A binder for this site on the membrane-bound lysozyme inhibitor of c-type lysozyme from Acinetobacter faces a mixed chemical problem. It must cover hydrophobic side chains on strands and a short helix while accommodating nearby carboxylates and a largely polar loop.

Target sequence: MTMIIASSAMLLACQQMDSRLQKAKPQPDSVIYQCDEQVRIEKQQLDEQTVRLKISDQLFDLTTFDAPDKSQKYYSSEQGLQPEQGLLWIENEQSATLKSLMLDHTIQIEDYPVIYQCQPSS

Starting 64-residue minibinder: PSEREIRRIMRRFRRDFRNVYREYKRRYGPEEGREYFRLSVRLFMRFYPPPYYDYFEEIIAELA

Predicted starting complex, target first:
């Protein structure tokens, strides 16, 4: 009698704990960026190597790579907002820059066009 | 594409990458310039299908 009720409550508590643990799990893997004056980018950390950017209802998965400047984190995708252009996302604690990854081997990475200059919002 | 055609294309890239590497060294110095150059080639090669990857890595190994 009461043991059956206790069992159901334990199952509900486990489901509720999972839901609350997922809610109470830090959502440190989701950050909103304010980009220029009119654009918002949402970043979701999918794993240690991959971020997902939501830009104007499109989703892009970018993978980290090692760069000489260790004060910033670098992520790239060969798919981007335009055909034959990828994305380069460069971030630190104060800002992030979205660049076009160019299909032009003569342009240096520093000179890739900036699409958006972004700052995290609180 | 045949290996001969790939090597012809890669000779053009190799010449251009030599000039690019010189500019990276000028801008960042020899150590950082080398690392940025190698990175730039590896990012660029992602636009090409895998048979090209070994040729791009050969360019990196030769130049930097």
């Amino acid at each position: 009698m009461t043991m059956i009720i206790a069992s159901s409550a334990m199952l509900l508590a486990c489901q509720q704990m999972d839901s609350r643990l997922q809610k109470a799990k830090p959502q440190p893997d989701s950050v909103i960026y304010q980009c220029d004056e009119q654009v918002r980018i949402e970043k979701q950390q999918l794993d240690e190597q991959t971020v997902r950017l939501k830009i104007s209802d499109q989703l892009f998965d970018l993978t980290t790579f090692d760069a000489p400047d260790k004060s910033q984190k670098y992520y790239s995708s060969e798919q981007g907002l335009q055909p034959e252009q990828g994305l380069l996302w460069i971030e630190n604690e104060q800002s992030a820059t979205l660049k076009s990854l160019m299909l032009d081997h003569t342009i240096q990475i520093e000179d890739y066009p900036v699409i958006y200059q972004c700052q995290p919002s609180s | 594409p045949s290996e001969r055609e790939i090597r012809r294309i890669m000779r053009r890239f190799r010449r251009d990458f030599r000039n690019v590497y010189r500019e990276y060294k000028r801008r960042y110095g020899p150590e950082e310039g080398r690392e940025y150059f190698r990175l730039s080639v590896r990012l660029f090669m992602r636009f090409y299908p895998p048979p090209y990857y070994d040729y791009f890595e050969e360019i990196i190994a030769e130049l930097a």

Binder helix 1 runs along target H105 through D111, while helix 2 covers target F65, L101, L103 and I109. All structures and binding effects here are computed, not observed. Each round mutates the parent sequence, meaning the best design so far.

## Round 1: F47M

F47M ranks far worse. In the parent sequence, this helix 2 ring rests against target L101, M102 and L103; with methionine, the complex cannot be modelled reliably. A flexible chain may replace the ring poorly among these particular binder neighbours, and F47 stays.

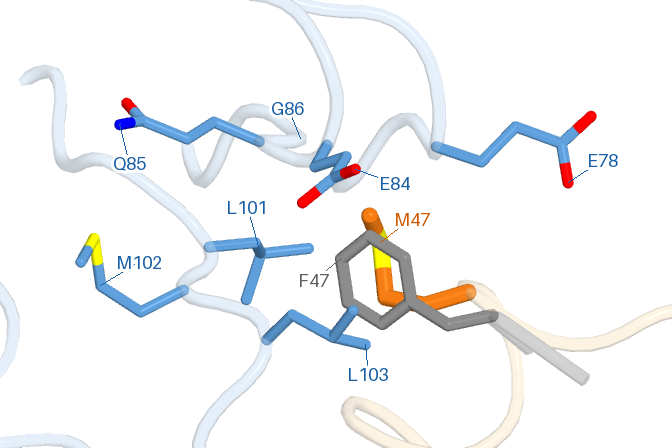
F47M near target L101, M102 and L103, with the old side chain gray, the new one orange and target residues blue. Each close-up shows one of several predicted models, with close polar atoms joined by dashes; the text goes by what most predictions agree on, which may be fewer bonds.

## Round 2: S40I

S40I is predicted to diminish binding sharply and is dropped. The small helix 2 serine lies against target I109, and the mutant has no dependable placement. Although its partner is hydrophobic, there may be too little room for a branched side chain.

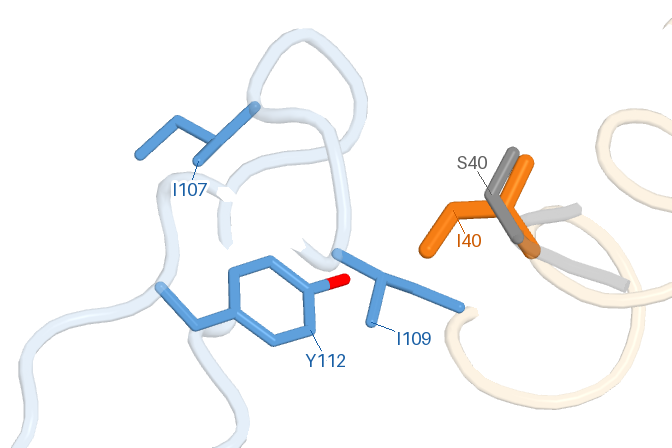
S40I beside target I107, I109 and Y112.

## Round 3: D16L

With D16L, the modelled interaction gets much weaker. The helix 1 aspartate touches target H105 and hydrogen-bonds to it. Leucine's side chain cannot make that bond, which may explain why no convincing complex emerges.

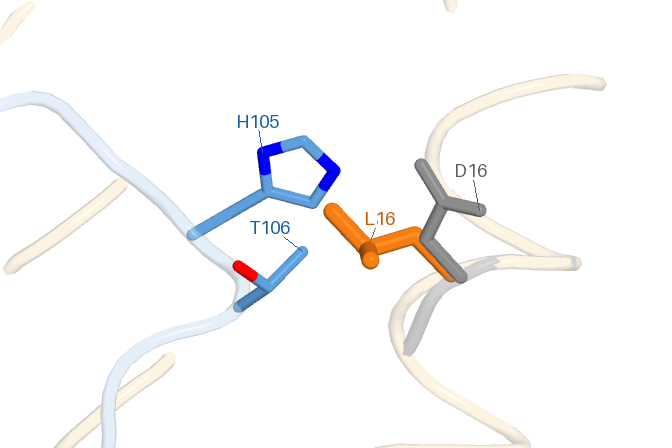
D16L, overlaid on the parent's pose, with target H105 and T106.

## Round 4: D16R

D16R also ranks far worse, leaving the binder's position uncertain. Arginine is polar, but it is long, positive and a hydrogen-bond donor. Both substitutions suggest that target H105 prefers a short acceptor, and D16 remains.

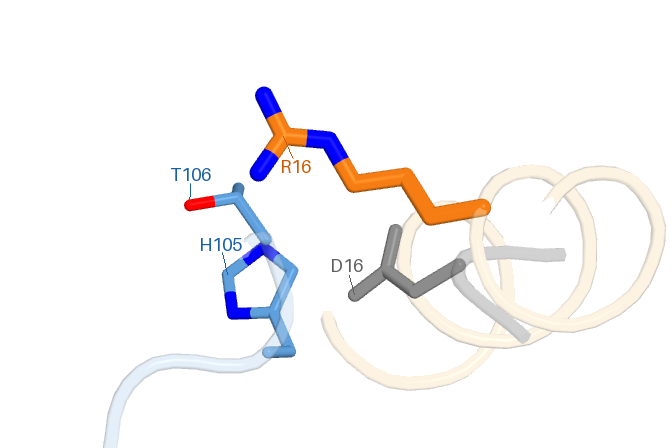
D16R near target H105 and T106.

## Round 5: L43M

L43M is expected to reduce affinity greatly. From helix 2, leucine reaches target F65, L101 and I109, whereas the mutant yields no trustworthy arrangement. Methionine is also hydrophobic, so branched shape may matter in this cluster. The starting design is still the parent sequence.

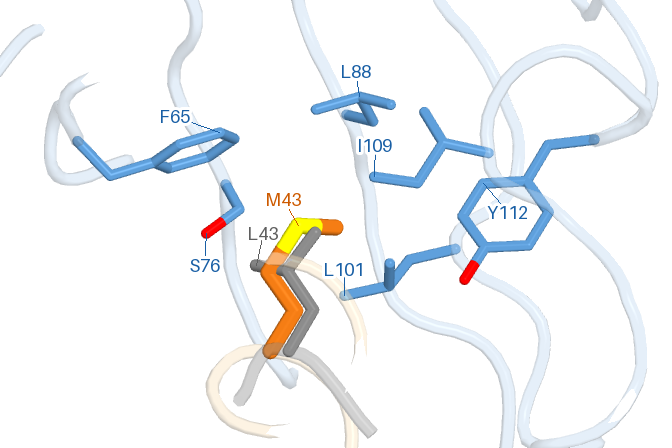
L43M among target F65, L101 and I109.

## Round 6: F17Y

F17Y ranks better and enters the parent sequence. Either ring on helix 1 lies against target H105. Tyrosine adds a hydroxyl that could suit these polar surroundings, but it forms no new hydrogen bond to the target, so its contacts leave the gain unexplained.

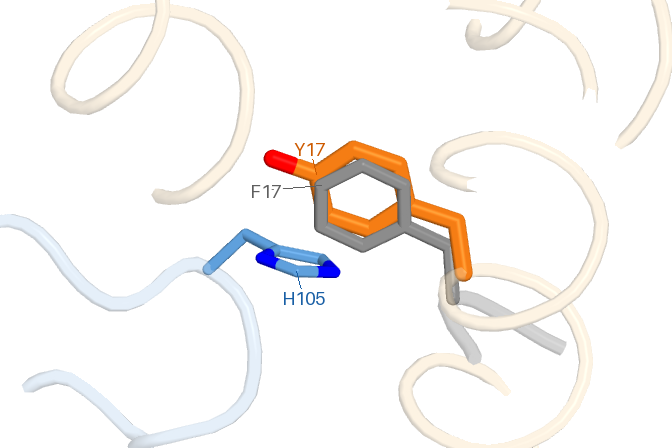
F17Y beside target H105.

## Round 7: N19E

N19E leaves predicted binding about the same and is not kept. Neither the amide nor the carboxylate at this helix 1 position touches the target consistently, which probably explains the indifference to charge.

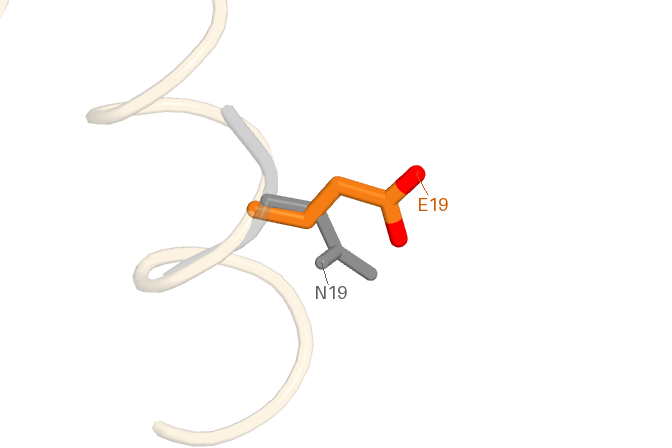
N19E, with no target residue near enough to draw.

## Round 8: F44D

F44D is predicted to diminish binding, so F44 stays. The helix 2 phenylalanine spans target L103, D104 and H105, while aspartate reaches only H105. Binder Y48 picks up contact with target L103, apparently too little to offset trading a nonpolar surface for a charge near target D104.

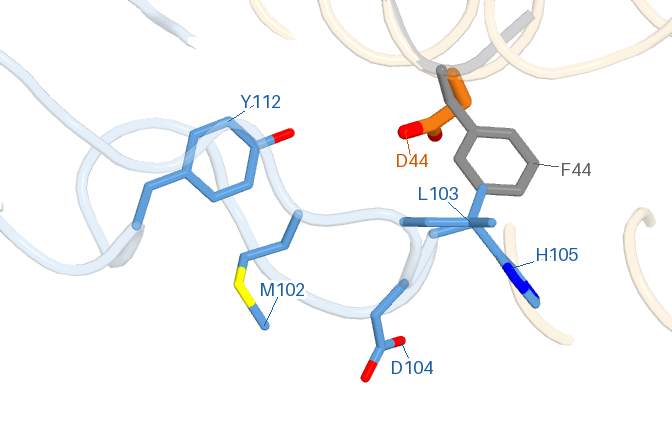
F44D facing target L103, D104 and H105.

## Round 9: F13Y

F13Y ranks about level with the parent sequence and is set aside. Both rings meet target H105 from helix 1, and binder D16 gains contact with target T106. The added hydroxyl seems tolerated but finds no hydrogen-bond partner on the target.

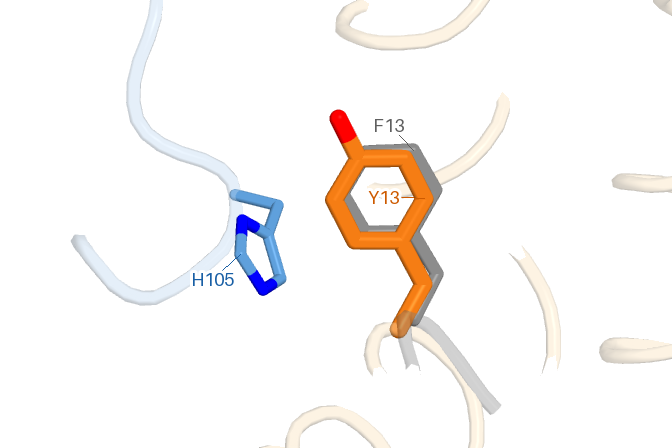
F13Y next to target H105.

## Round 10: L43V

L43V makes the modelled interaction weaker and is discarded. Valine still touches target F65 and L101 but misses I109, and binder R27 loses its salt bridge to target E110. One carbon smaller than leucine, valine is probably too short to span the cluster.

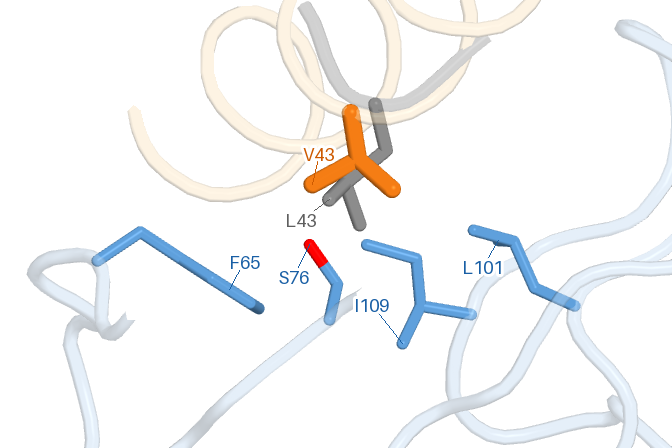
L43V with target F65, L101 and I109.

## Round 11: L39I

After L39I, expected affinity is essentially unchanged, and L39 remains. Both isomers on helix 2 contact target F65, A67 and I109. Binder E32 now meets target P68, while target E110 loses its salt bridge with binder R27 and hydrogen bond with binder Y28. These shifts may cancel, or simply matter little.

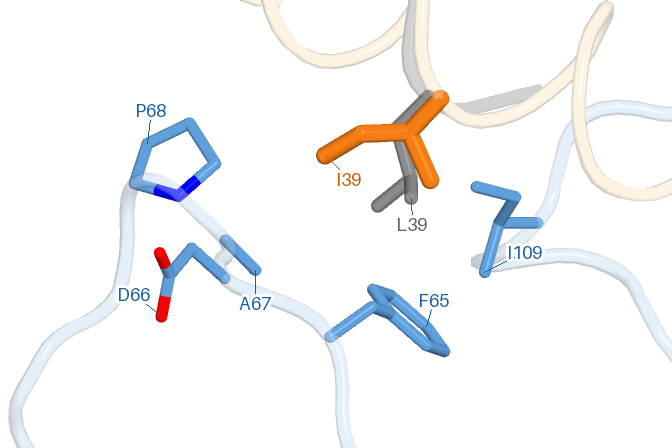
L39I near target F65, A67, P68 and I109.

## Round 12: F44W

F44W ranks far worse and is rejected. Tryptophan keeps phenylalanine's partners, target L103, D104 and H105. Elsewhere, contacts appear, including binder L39 with target Y74, but the R27 salt bridge to target E110 goes, as do binder Y36's contact with target P68 and binder F47's with target Q85. The larger ring may force a less favorable fit across the interface.

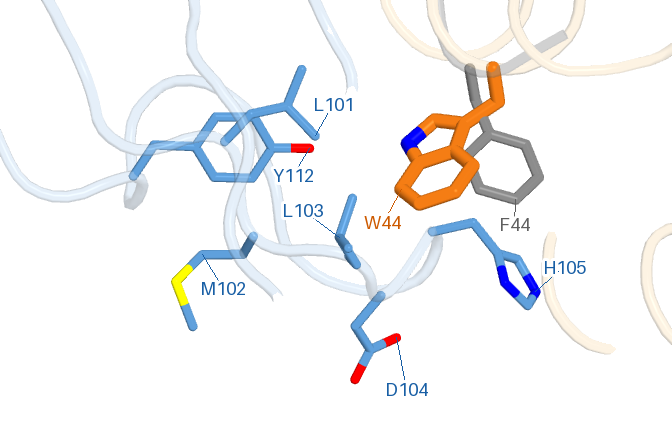
F44W near target L103, D104 and H105, with the old binder overlaid on the new pose.

## Round 13: L39I, R46Y and F47Y

Together, L39I, R46Y and F47Y are expected to reduce affinity, and none is kept. On helix 2, position 39 retains its partners and position 46 still only grazes target E78. Binder Y47 exchanges target Q85 for E84 and hydrogen-bonds to the backbone of target G86 and L101. New hydrogen bonds thus guarantee no gain; the contacts do not explain the loss, and no single mutation can be blamed.

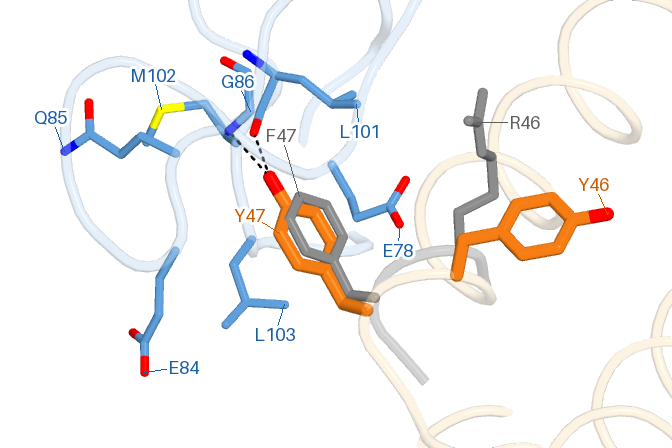
F47Y and R46Y with target E78, E84, G86 and L101.

## Round 14: V20Y, Y24I and F47Y

Combining V20Y, Y24I and F47Y ranks far worse, so the parent sequence stands. On helix 1, V20 normally touches target T106, and Y24 lies against target Q108 while hydrogen-bonding to the I109 backbone; on helix 2, F47 covers target L101 to L103. The mutant cannot be placed with confidence. Crowding at position 20 or the missing hydroxyl at 24 could contribute, but the effects cannot be separated.

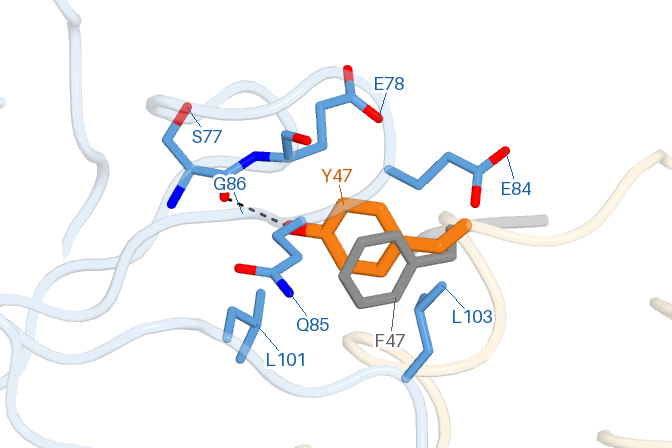
F47Y near target E78, G86, L101 and L103.

## Round 15: F47R

F47R is predicted to diminish binding severely and is dropped. Phenylalanine contacts target E78, Q85, L101, M102 and L103. Arginine keeps only E78 and L103, forming a salt bridge with the former, and binder F44 loses target D104. In this setting, the charge pair apparently cannot repay the lost nonpolar packing.

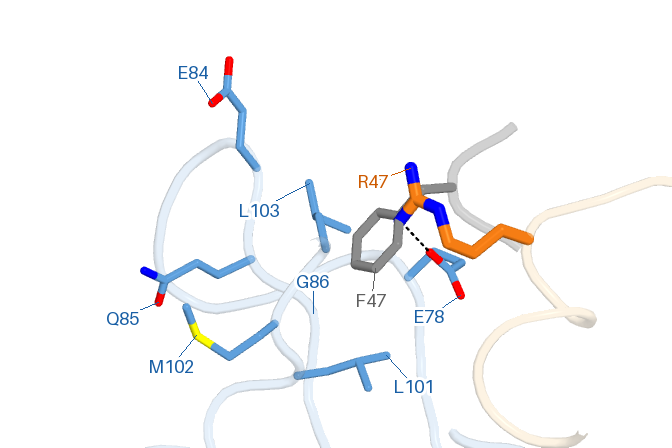
F47R with target E78, Q85 and L101 to L103.

## Round 16: F44E

With F44E, the modelled interaction gets far weaker, and F44 stays. Glutamate touches target L103 and H105 and hydrogen-bonds to the histidine, but loses D104. Binder F47 trades target M102 for G86, and binder Y48 gains target L103. As with aspartate, the likely cost is a partly buried carboxylate near an acidic target residue.

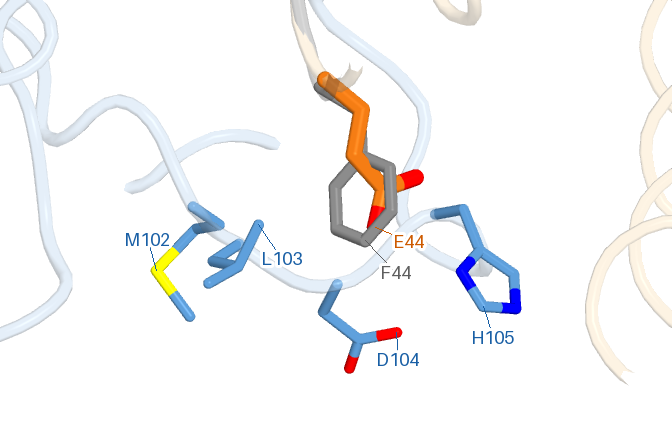
F44E beside target M102 to H105.

## Round 17: Y24L

Y24L is expected to reduce affinity steeply and is not retained. Leucine still rests on target Q108, and binder D16 gains target T106, but the hydrogen bond to the target I109 backbone disappears. This suggests that tyrosine's reach and hydroxyl help anchor helix 1.

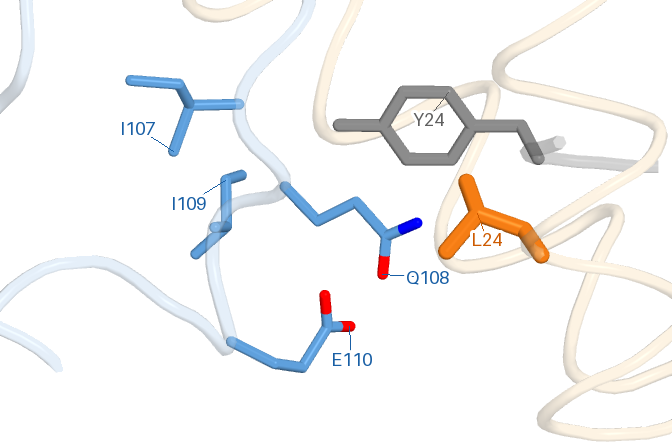
Y24L alongside target Q108 and I109.

## Round 18: L43I, F44M and F47R

L43I, F44M and F47R together are predicted to boost binding, and all enter the parent sequence. Binder I43 preserves contact with target F65, L101 and I109, while M44 touches only target H105. Binder R47 now lies against target L101 and L103 and hydrogen-bonds to the backbone of target E84 and L101. Binder L39 shifts from target A67 to Y74, and binder D16 and R42 gain target T106 and F65, respectively.

F47R alone ranks far worse, so its neighbours on helix 2 evidently matter. They may let arginine settle differently, but no single mutation can take the credit.

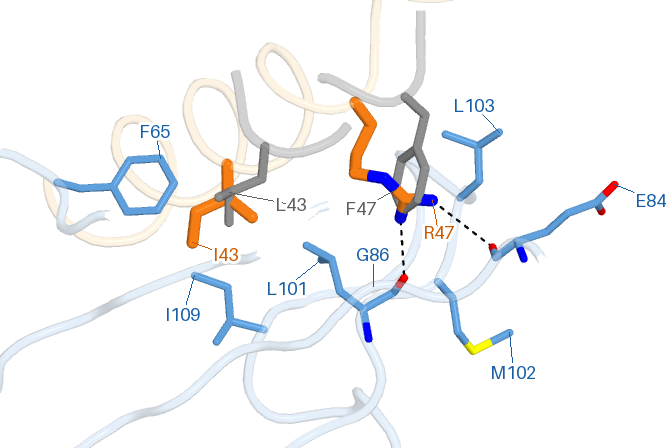
F47R and L43I with target F65, E84, L101, L103 and I109.

## Round 19: R47M

R47M makes the modelled interaction stronger and is carried forward. Methionine gives up arginine's backbone hydrogen bonds, keeps target L101 and L103, and adds target E78 and G86. It plausibly fills this space without the cost of burying a charge. The same residue ranks far worse in round 1, before the changes at binder positions 17, 43 and 44, so its value appears to depend on context.

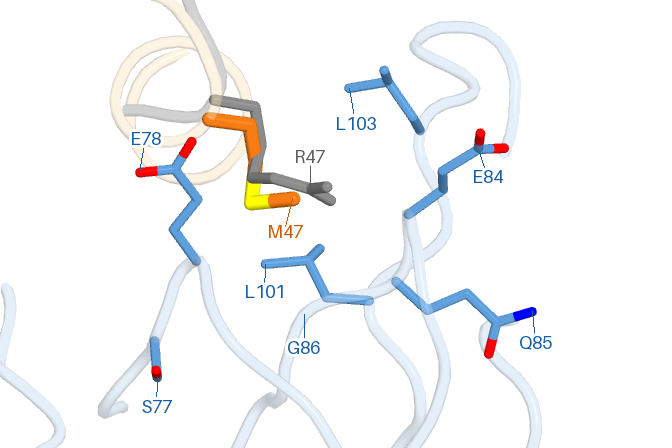
R47M among target E78, G86, L101 and L103.

## What this target wants

The best design carries F17Y, L43I, F44M and F47M. It ranks far better than the start, and its interface is predicted with confidence.

Final sequence: PSEREIRRIMRRFRRDYRNVYREYKRRYGPEEGREYFRLSVRIMMRMYPPPYYDYFEEIIAELA

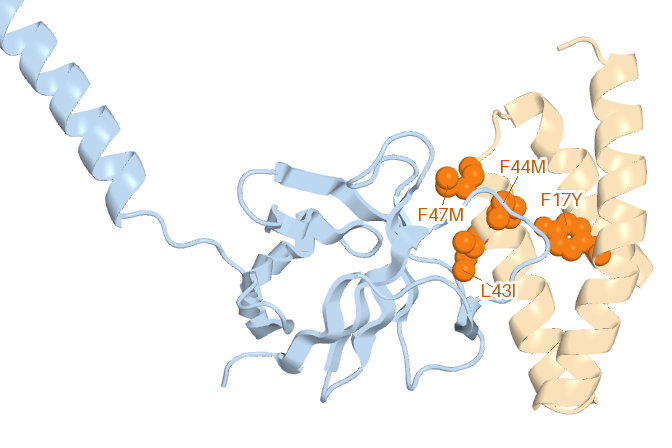
The final complex, with the target pale blue, the binder pale orange and side chains that differ from the start as orange spheres.

On binder helix 1, the predictions favor specific polar partners: aspartate at 16 and tyrosine at 17 against target H105, and tyrosine at 24 reaching the target I109 backbone. Position 13 accepts phenylalanine or tyrosine. Binder R27 and Y28 meet the acidic edge around target E110, though neither is tested by mutation.

On helix 2, they favor closely fitted packing: leucine or isoleucine at 39, a small residue at 40, and a branched chain at 43 long enough to span target F65, L101 and I109. Positions 44 and 47 do best as methionines alongside I43, and are best chosen as a group with it.

The predictions argue against leucine or arginine at 16, an aliphatic residue at 24, added bulk at 40, valine or methionine at 43, and acids or tryptophan at 44. They also disfavor replacing F47 while L43 and F44 remain.